Our starting design is a nanobody modelled against an OB domain-containing protein, where its three binding loops, CDR1 to CDR3, rest on a patch made mostly of strands. All structures and binding outcomes here are computed predictions, and none comes from an experiment.

Target sequence: MRAYLEGVHMNDRIFYKEKSLKEVDVEKDDRIKVLGTIVNLDYENSSFDIDDSSGRTTVIVKNSELMKGLKLGQFVRVFGRVVPYEGGFEIIADLIQDMNNLNKEILKEYLELKKSLKA

Starting nanobody: QVQLVESGGGLVQAGGSLRLSCTASGRTIKYYSMAWFRQAPGKERDRVSAISVFGDIIWYHDSVKGRFTISRDNAKNTVYLQMNSLKPEDTAVYYCAAARGARPFWRNKYSYWGQGTQVTVSS

Computed backbone of the complex, before any changes:
Amino acid sequence: MRAYLEGVHMNDRIFYKEKSLKEVDVEKDDRIKVLGTIVNLDYENSSFDIDDSSGRTTVIVKNSELMKGLKLGQFVRVFGRVVPYEGGFEIIADLIQDMNNLNKEILKEYLELKKSLKA
Amino acid sequence: QVQLVESGGGLVQAGGSLRLSCTASGRTIKYYSMAWFRQAPGKERDRVSAISVFGDIIWYHDSVKGRFTISRDNAKNTVYLQMNSLKPEDTAVYYCAAARGARPFWRNKYSYWGQGTQVTVSS
């Protein structure tokens, strides 16, 4: 699985809360992870829009060289930090994962294991 | 809404150092991109350095790279500019500026400005 690092400190146990874009609360949420499709690329502003069918928002890409590896229609998971903006929010990405080639069976097992550990 | 007050300017010999501070009031700066600008007499205001909302993206004008360091302390609602190896050409009024949002700060329009602090570097 290919991942784009956006200044994430690899030694830290940083928790990102899984959210749909509709569920984001700009006053309470800080670090989130969101799964969605790239629907707009803005190379001049080093950003793209992510759409998860519940909403759409702008993701800021800290290292503009990483924009070269992103494509319209690409399925990604963004780990990032919420910033209030113009009545909504934006996300500053810490990590962008390409999800197009993710093994769905492994993901299912991971999510079920994660759920059983909370039980 | 956000009020910015610069301090730490003054007269210094070439080769010396100064630390500028910009303390905000009215609102926390944690959702603001911050920058330092300077304006010498008869010249346009130039951006010296900028720092993103979370401090993880930093930009410096080429004329100050390696000599100046921008930082932020959101708990103290303060942005700093450490200026080392000062040159007479660094003489200017230095302004703190703020822009809300996460947009790339090298293109941000800054909405809030301090009154400035004078830095004079004598040869």

Residues are numbered sequentially along each chain, not by an antibody scheme. In CDR1, Tyr31 lies against the target's Pro84. In CDR2, Phe54 covers target Arg81, Val83 and Ile92, while Asp56 and Ile57 meet target Lys62. In CDR3, Ala102 and Arg103 engage target Glu90, and Pro104, Trp106 and Arg107 line the target's stretch from Glu44 to Ser46. This is our first incumbent, the best design so far, from which a mutant is made and against which it is judged.

Does Ile57→Phe with Pro104→Arg bring about stronger binding than the incumbent's?

Result: No, predicted binding weakens. Ile57 rests against target Lys62, and Pro104 against target Asn45 and Ile60. Both replacements are larger and may crowd these spots, but the mutant cannot be placed reliably, and we cannot separate their effects.

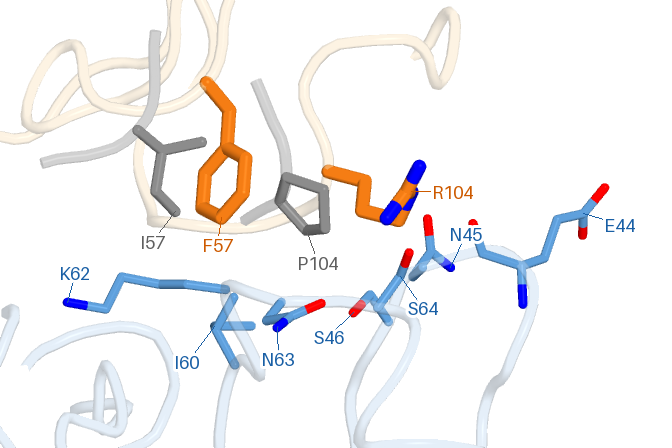
Pro104→Arg and Ile57→Phe, with old side chains gray, new ones orange, and target residues including Asn45, Ile60 and Lys62 blue. The close-ups each come from a single predicted structure, whose polar contacts are dashed; the text follows the consensus of the predictions, so the two can differ.

True or false: Tyr31→Phe with Arg107→Val strengthens binding?

Result: False; modelled binding gets weaker. Tyr31 touches target Pro84 and Arg107 touches target Glu44, whereas the mutant's contacts are uncertain. Removing a positive charge beside an acidic residue could hurt, though the lost hydroxyl may also matter.

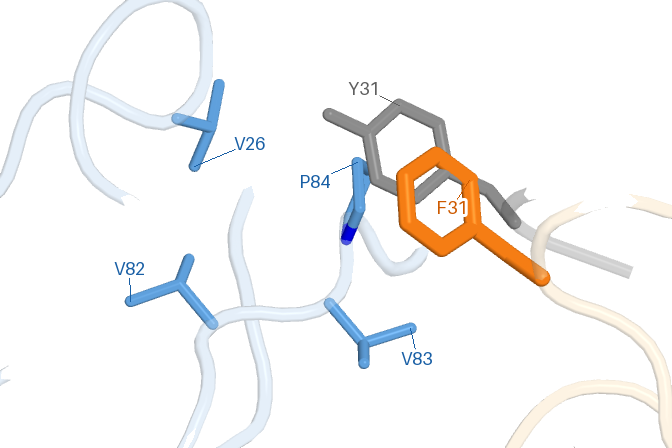
Tyr31→Phe beside target Val83 and Pro84.

Is Arg103→Leu tolerated without loss of affinity?

Result: No, predicted affinity is lost. Arg103 forms a salt bridge with target Glu90 and a hydrogen bond with target Tyr85, lying against both. A leucine side chain can make neither bond, which may be why no convincing binding mode emerges.

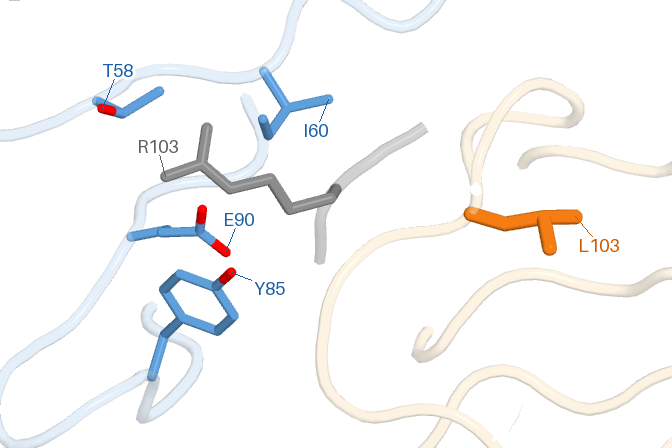
Arg103→Leu, overlaid on the incumbent's pose, near target Tyr85 and Glu90.

Does Phe54→Glu cost us anything in binding?

Result: Yes, computed binding falls. You might expect glutamate to pair with target Arg81, but the phenyl ring also covers the nonpolar Val83 and Ile92 beside it. Burying a charge there is probably costly, and the mutant finds no dependable position.

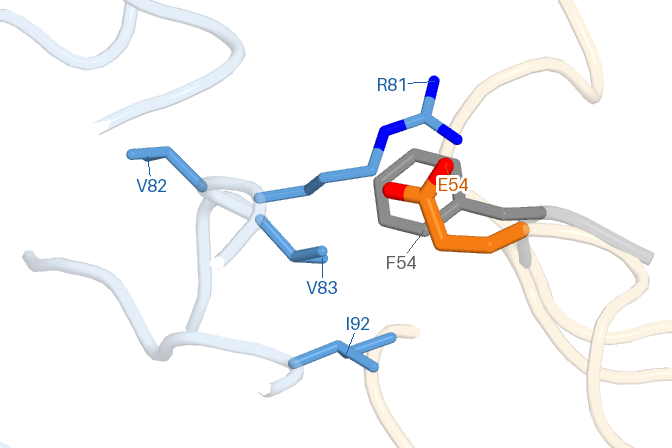
Phe54→Glu, overlaid on the incumbent's pose, among target Arg81, Val83 and Ile92.

Does Arg103→His reduce binding?

Result: Yes, it is predicted to. Histidine can form hydrogen bonds, but it is shorter than arginine and mostly uncharged. The mutant's placement is unclear; taken with leucine, it suggests that target Glu90 favors a long, positive partner.

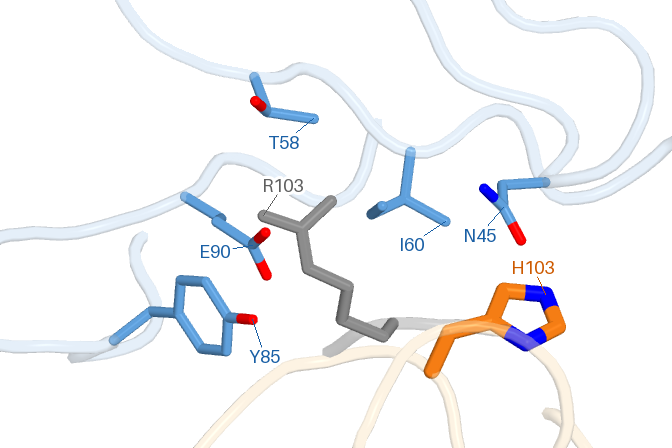
Arg103→His near target Thr58, Tyr85 and Glu90.

What is the expected outcome of Phe54→Tyr with Arg107→His?

Result: Probably diminished binding. One substitution adds a hydroxyl to the ring covering target Val83 and Ile92, and the other largely removes the charge beside target Glu44. Either could be responsible, and there is no trustworthy complex to consult.

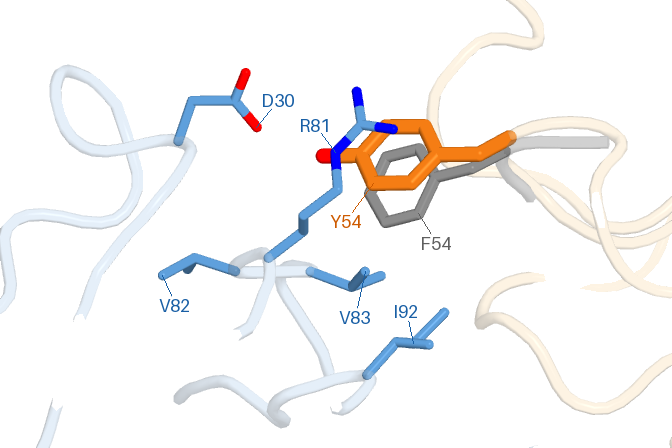
Phe54→Tyr, overlaid on the incumbent's pose, by target Arg81, Val83 and Ile92.

Does Val53→Pro give stronger binding than the incumbent's?

Result: Yes, stronger binding is predicted. Valine and proline alike only graze target Val83 and Ile92. The gains lie elsewhere: Tyr31 now reaches target Val83, and Arg103 meets target Thr58. Proline restricts the backbone, so it may hold CDR2 in a shape that seats the other loops better. We carry Pro53 forward.

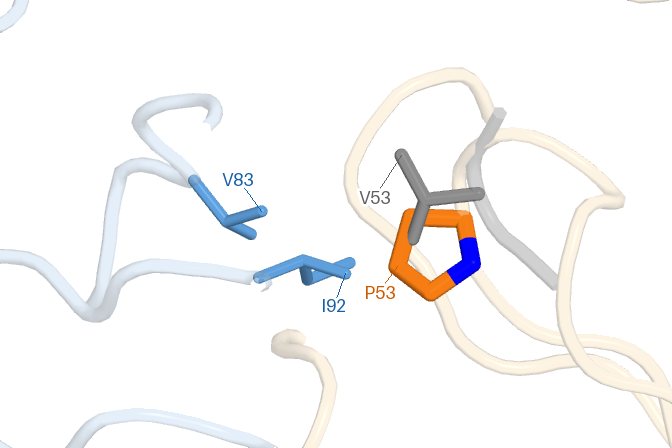
Val53→Pro next to target Val83 and Ile92.

True or false: Tyr31→Leu with Arg103→Tyr strengthens binding?

Result: False; predicted binding gets far weaker. In the incumbent, Tyr31 spans target Val83 and Pro84, while Arg103 hydrogen-bonds to target Thr58 and still pairs with Glu90. The mutant's contacts are unresolved. Losing that salt bridge would fit our earlier results, though the missing ring at 31 may contribute.

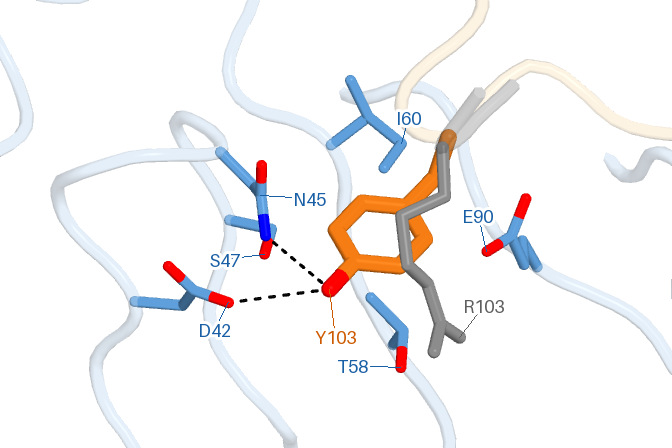
Arg103→Tyr near target Thr58, Ile60 and Glu90.

Is Phe54→Thr tolerated without loss of affinity?

Result: No, modelled affinity drops sharply. Small, polar threonine probably cannot cover target Arg81, Val83 and Ile92 as the ring does, and no clear docking remains. With glutamate, we now have two single substitutions arguing for a large nonpolar group here.

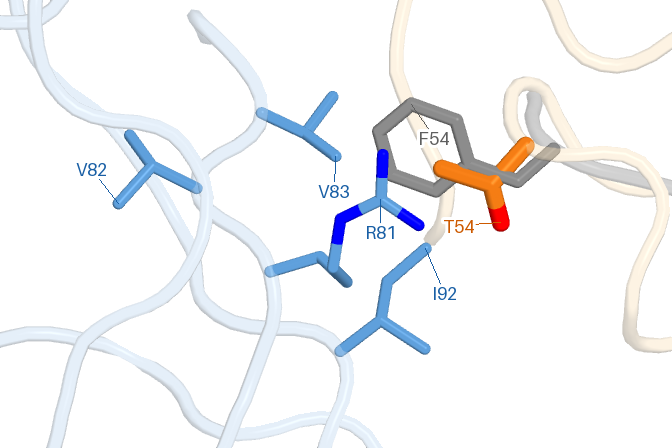
Phe54→Thr facing target Arg81, Val83 and Ile92.

Does Phe54→Ser with Trp106→Leu cost us anything?

Result: Yes, a great deal of predicted binding. We give up both the ring at 54 and a tryptophan that lies against target Asn45 and Ser46 and hydrogen-bonds to the Asn45 backbone. The mutant has no settled placement. Serine alone might suffice to explain this, but the pair cannot show it.

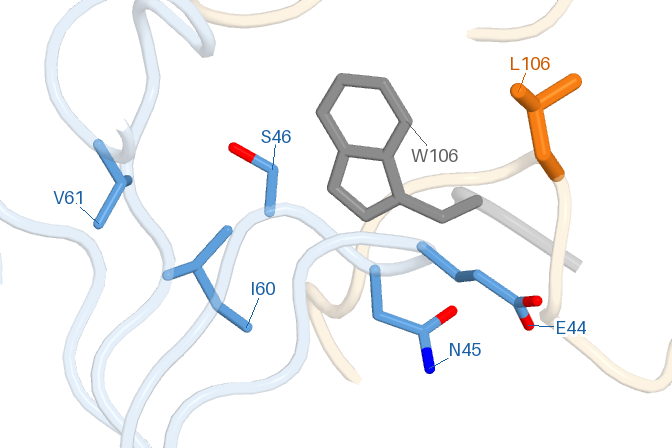
Trp106→Leu, overlaid on the incumbent's pose, beside target Asn45 and Ser46.

Does Pro104→Ile reduce binding?

Result: No, it increases computed binding. In this incumbent Pro104 no longer touches the target consistently, and isoleucine does not either. Its neighbor Phe105, however, now settles against target Asn45 and Ser46. Perhaps releasing proline's constraint lets CDR3 rearrange. Ile104 joins Pro53 in the incumbent.

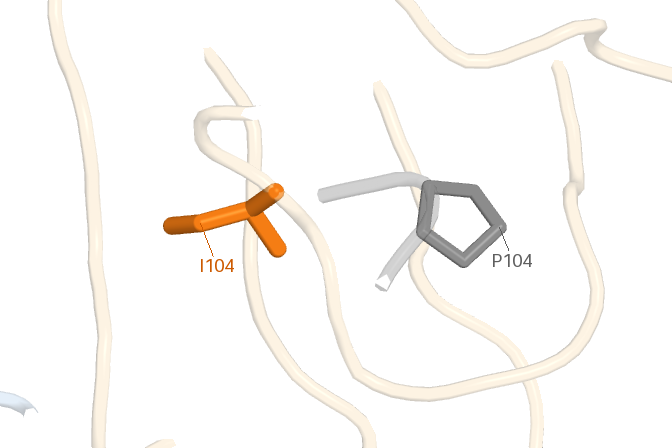
Pro104→Ile, with the old binder laid onto the new pose and no target residue near enough to draw.

What should we expect from Tyr31→Phe with Ala99→Lys?

Result: Probably improved binding. Phe31 keeps tyrosine's contacts with target Val83 and Pro84, and position 99 makes no lasting contact before or after, so the contacts do not explain the gain. Phe31 also appeared in an earlier losing pair, and we cannot credit either substitution alone. Both are kept.

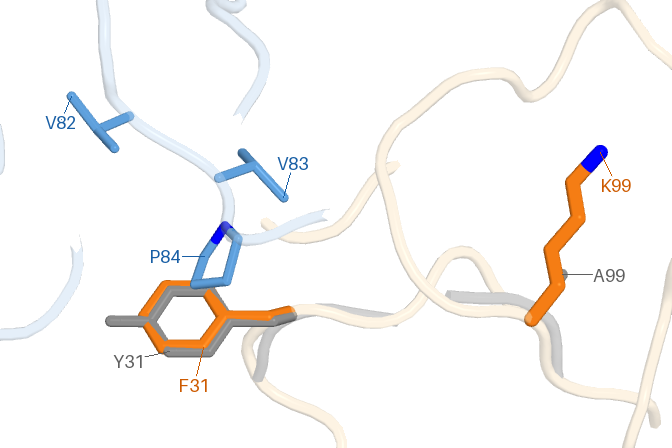
Tyr31→Phe and Ala99→Lys, with target Val82, Val83 and Pro84.

Does Asp56→Arg bring about stronger binding?

Result: No, predicted binding weakens greatly. Asp56 sits near the like charge of target Asp94, so reversal might look attractive. But it also forms a salt bridge with target Lys62, which arginine would tend to repel. That pairing seems to matter more, although the mutant's geometry is uncertain.

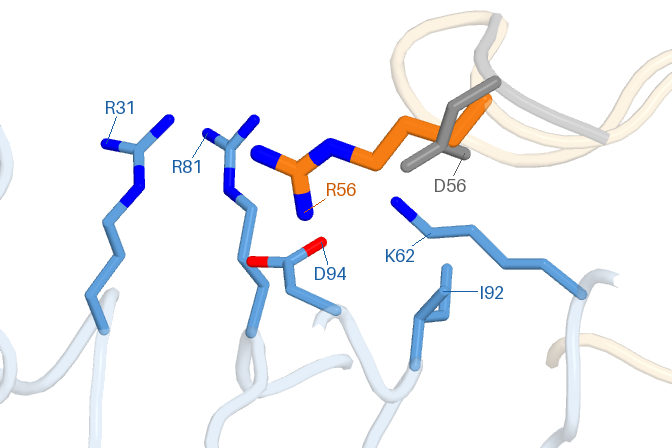
Asp56→Arg, overlaid on the incumbent's pose, near target Lys62, Arg81 and Asp94.

True or false: Phe54→Tyr with Ala102→Val strengthens binding?

Result: False; modelled binding is much weaker. Phe54 and Ala102 both press on target Ile92, and the alanine's backbone hydrogen-bonds to target Glu90. Valine's bulk could disturb that bond, or tyrosine's hydroxyl could suit the patch poorly. With two changes and no reliable complex, both explanations stay open.

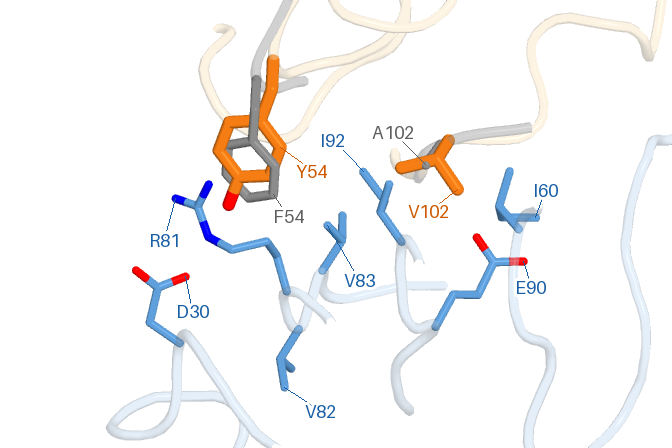
Phe54→Tyr and Ala102→Val around target Val83, Glu90 and Ile92.

Is Pro53→Leu with Phe105→Tyr tolerated without loss of affinity?

Result: No, the predicted loss is large. We remove the proline that helped earlier while only brushing target Val83 and Ile92, and add a hydroxyl to the ring on target Asn45 and Ser46. The new contacts cannot be assigned; a looser CDR2 is plausible, but tyrosine may share the blame.

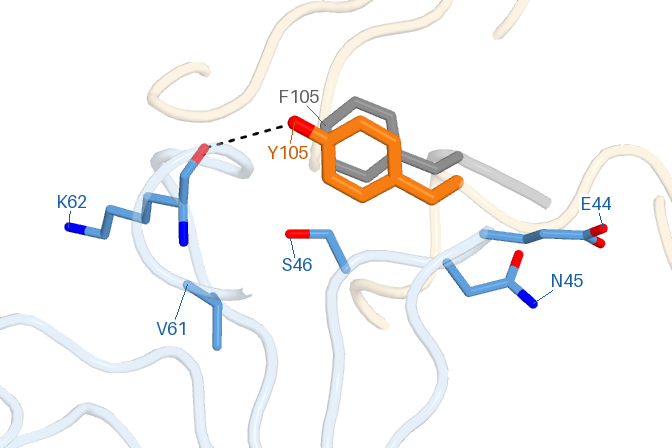
Phe105→Tyr beside target Asn45 and Ser46.

Does Phe54→Thr with Trp106→His cost us anything?

Result: Yes, computed binding falls steeply. Thr54 only skims target Arg81 and Ile92, and both it and Phe31 lose contact with target Val83, although Ile57 gains target Ile60. His106, like the tryptophan, touches and hydrogen-bonds to target Asn45. Threonine, already damaging alone, is the likelier cause.

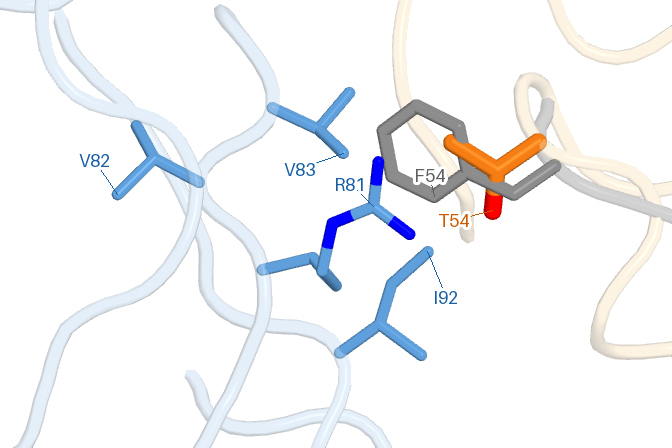
Phe54→Thr with target Arg81, Val83 and Ile92.

Does Ser33→Val with Trp106→His reduce binding?

Result: No, it increases predicted binding. Neither residue at 33 has a persistent target contact. His106 stays against target Asn45, with a hydrogen bond in place of the earlier backbone one. Elsewhere, Pro53 closes onto target Val83 and Ile92, and Ala102 onto Val83. This suggests snugger seating, though neither substitution is tested alone. Both enter the incumbent.

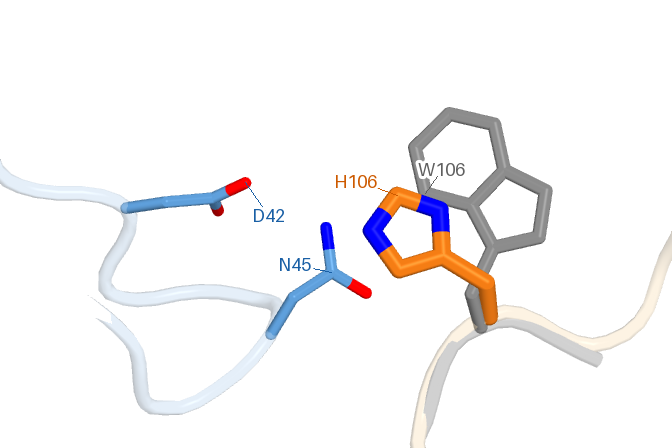
Trp106→His near target Asp42 and Asn45.

What is the expected outcome of Ile57→Trp with Phe105→Asp?

Result: Probably greatly diminished binding. Tryptophan may be too bulky where Ile57 meets target Lys62. Aspartate removes the ring lying on target Asn45 and Ser46 and could bring negative charge near target Glu44. The mutant cannot be positioned with confidence, so either may be at fault.

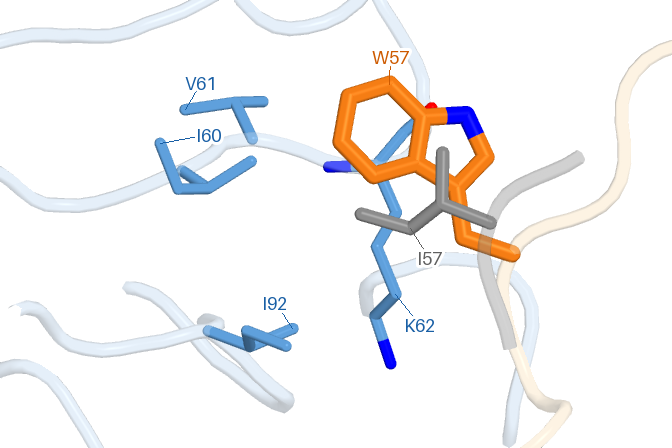
Ile57→Trp by target Ile60 and Lys62.

The best design overall therefore carries Tyr31→Phe, Ser33→Val, Val53→Pro, Ala99→Lys, Pro104→Ile and Trp106→His. It is predicted to bind far better than the start, with a confidently modelled interface.

Final nanobody: QVQLVESGGGLVQAGGSLRLSCTASGRTIKFYVMAWFRQAPGKERDRVSAISPFGDIIWYHDSVKGRFTISRDNAKNTVYLQMNSLKPEDTAVYYCAAKRGARIFHRNKYSYWGQGTQVTVSS

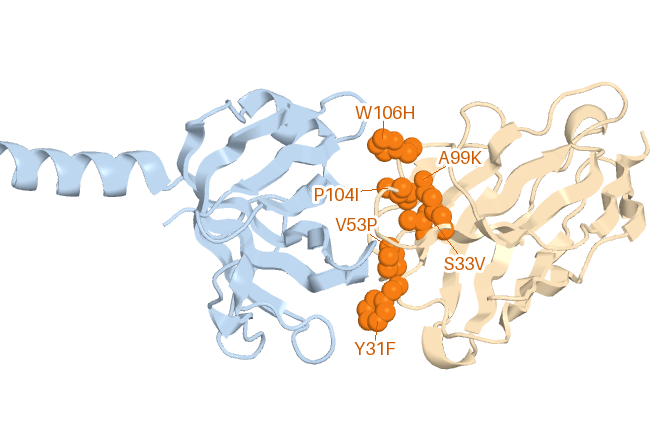
The whole final complex, with the target pale blue, the binder pale orange and the side chains that differ from the start as orange spheres.

So what does this target want from a binder? The predictions favor nonpolar cover over its Val83, Pro84 and Ile92, supplied by the binder's Phe54, a ring at 31, Pro53 and the small Ala102. Around that core they favor matched charges: binder Arg103 for target Glu90, and binder Asp56 for target Lys62, with Ile57 alongside. At target Asn45 and Ser46, the favored design offers a phenyl ring at 105 and a hydrogen-bonding ring at 106. Loop shape appears to count too, since proline at 53 and isoleucine at 104 each help with little direct contact at first.

The predictions argue against a small polar or acidic residue at 54, replacing the arginine at 103, and reversing the charge at 56. Tyrosine at 54, larger side chains at 57 or 102, and replacements for Phe105 or Arg107 also fare poorly, but only paired substitutions test them, so those cautions are less certain.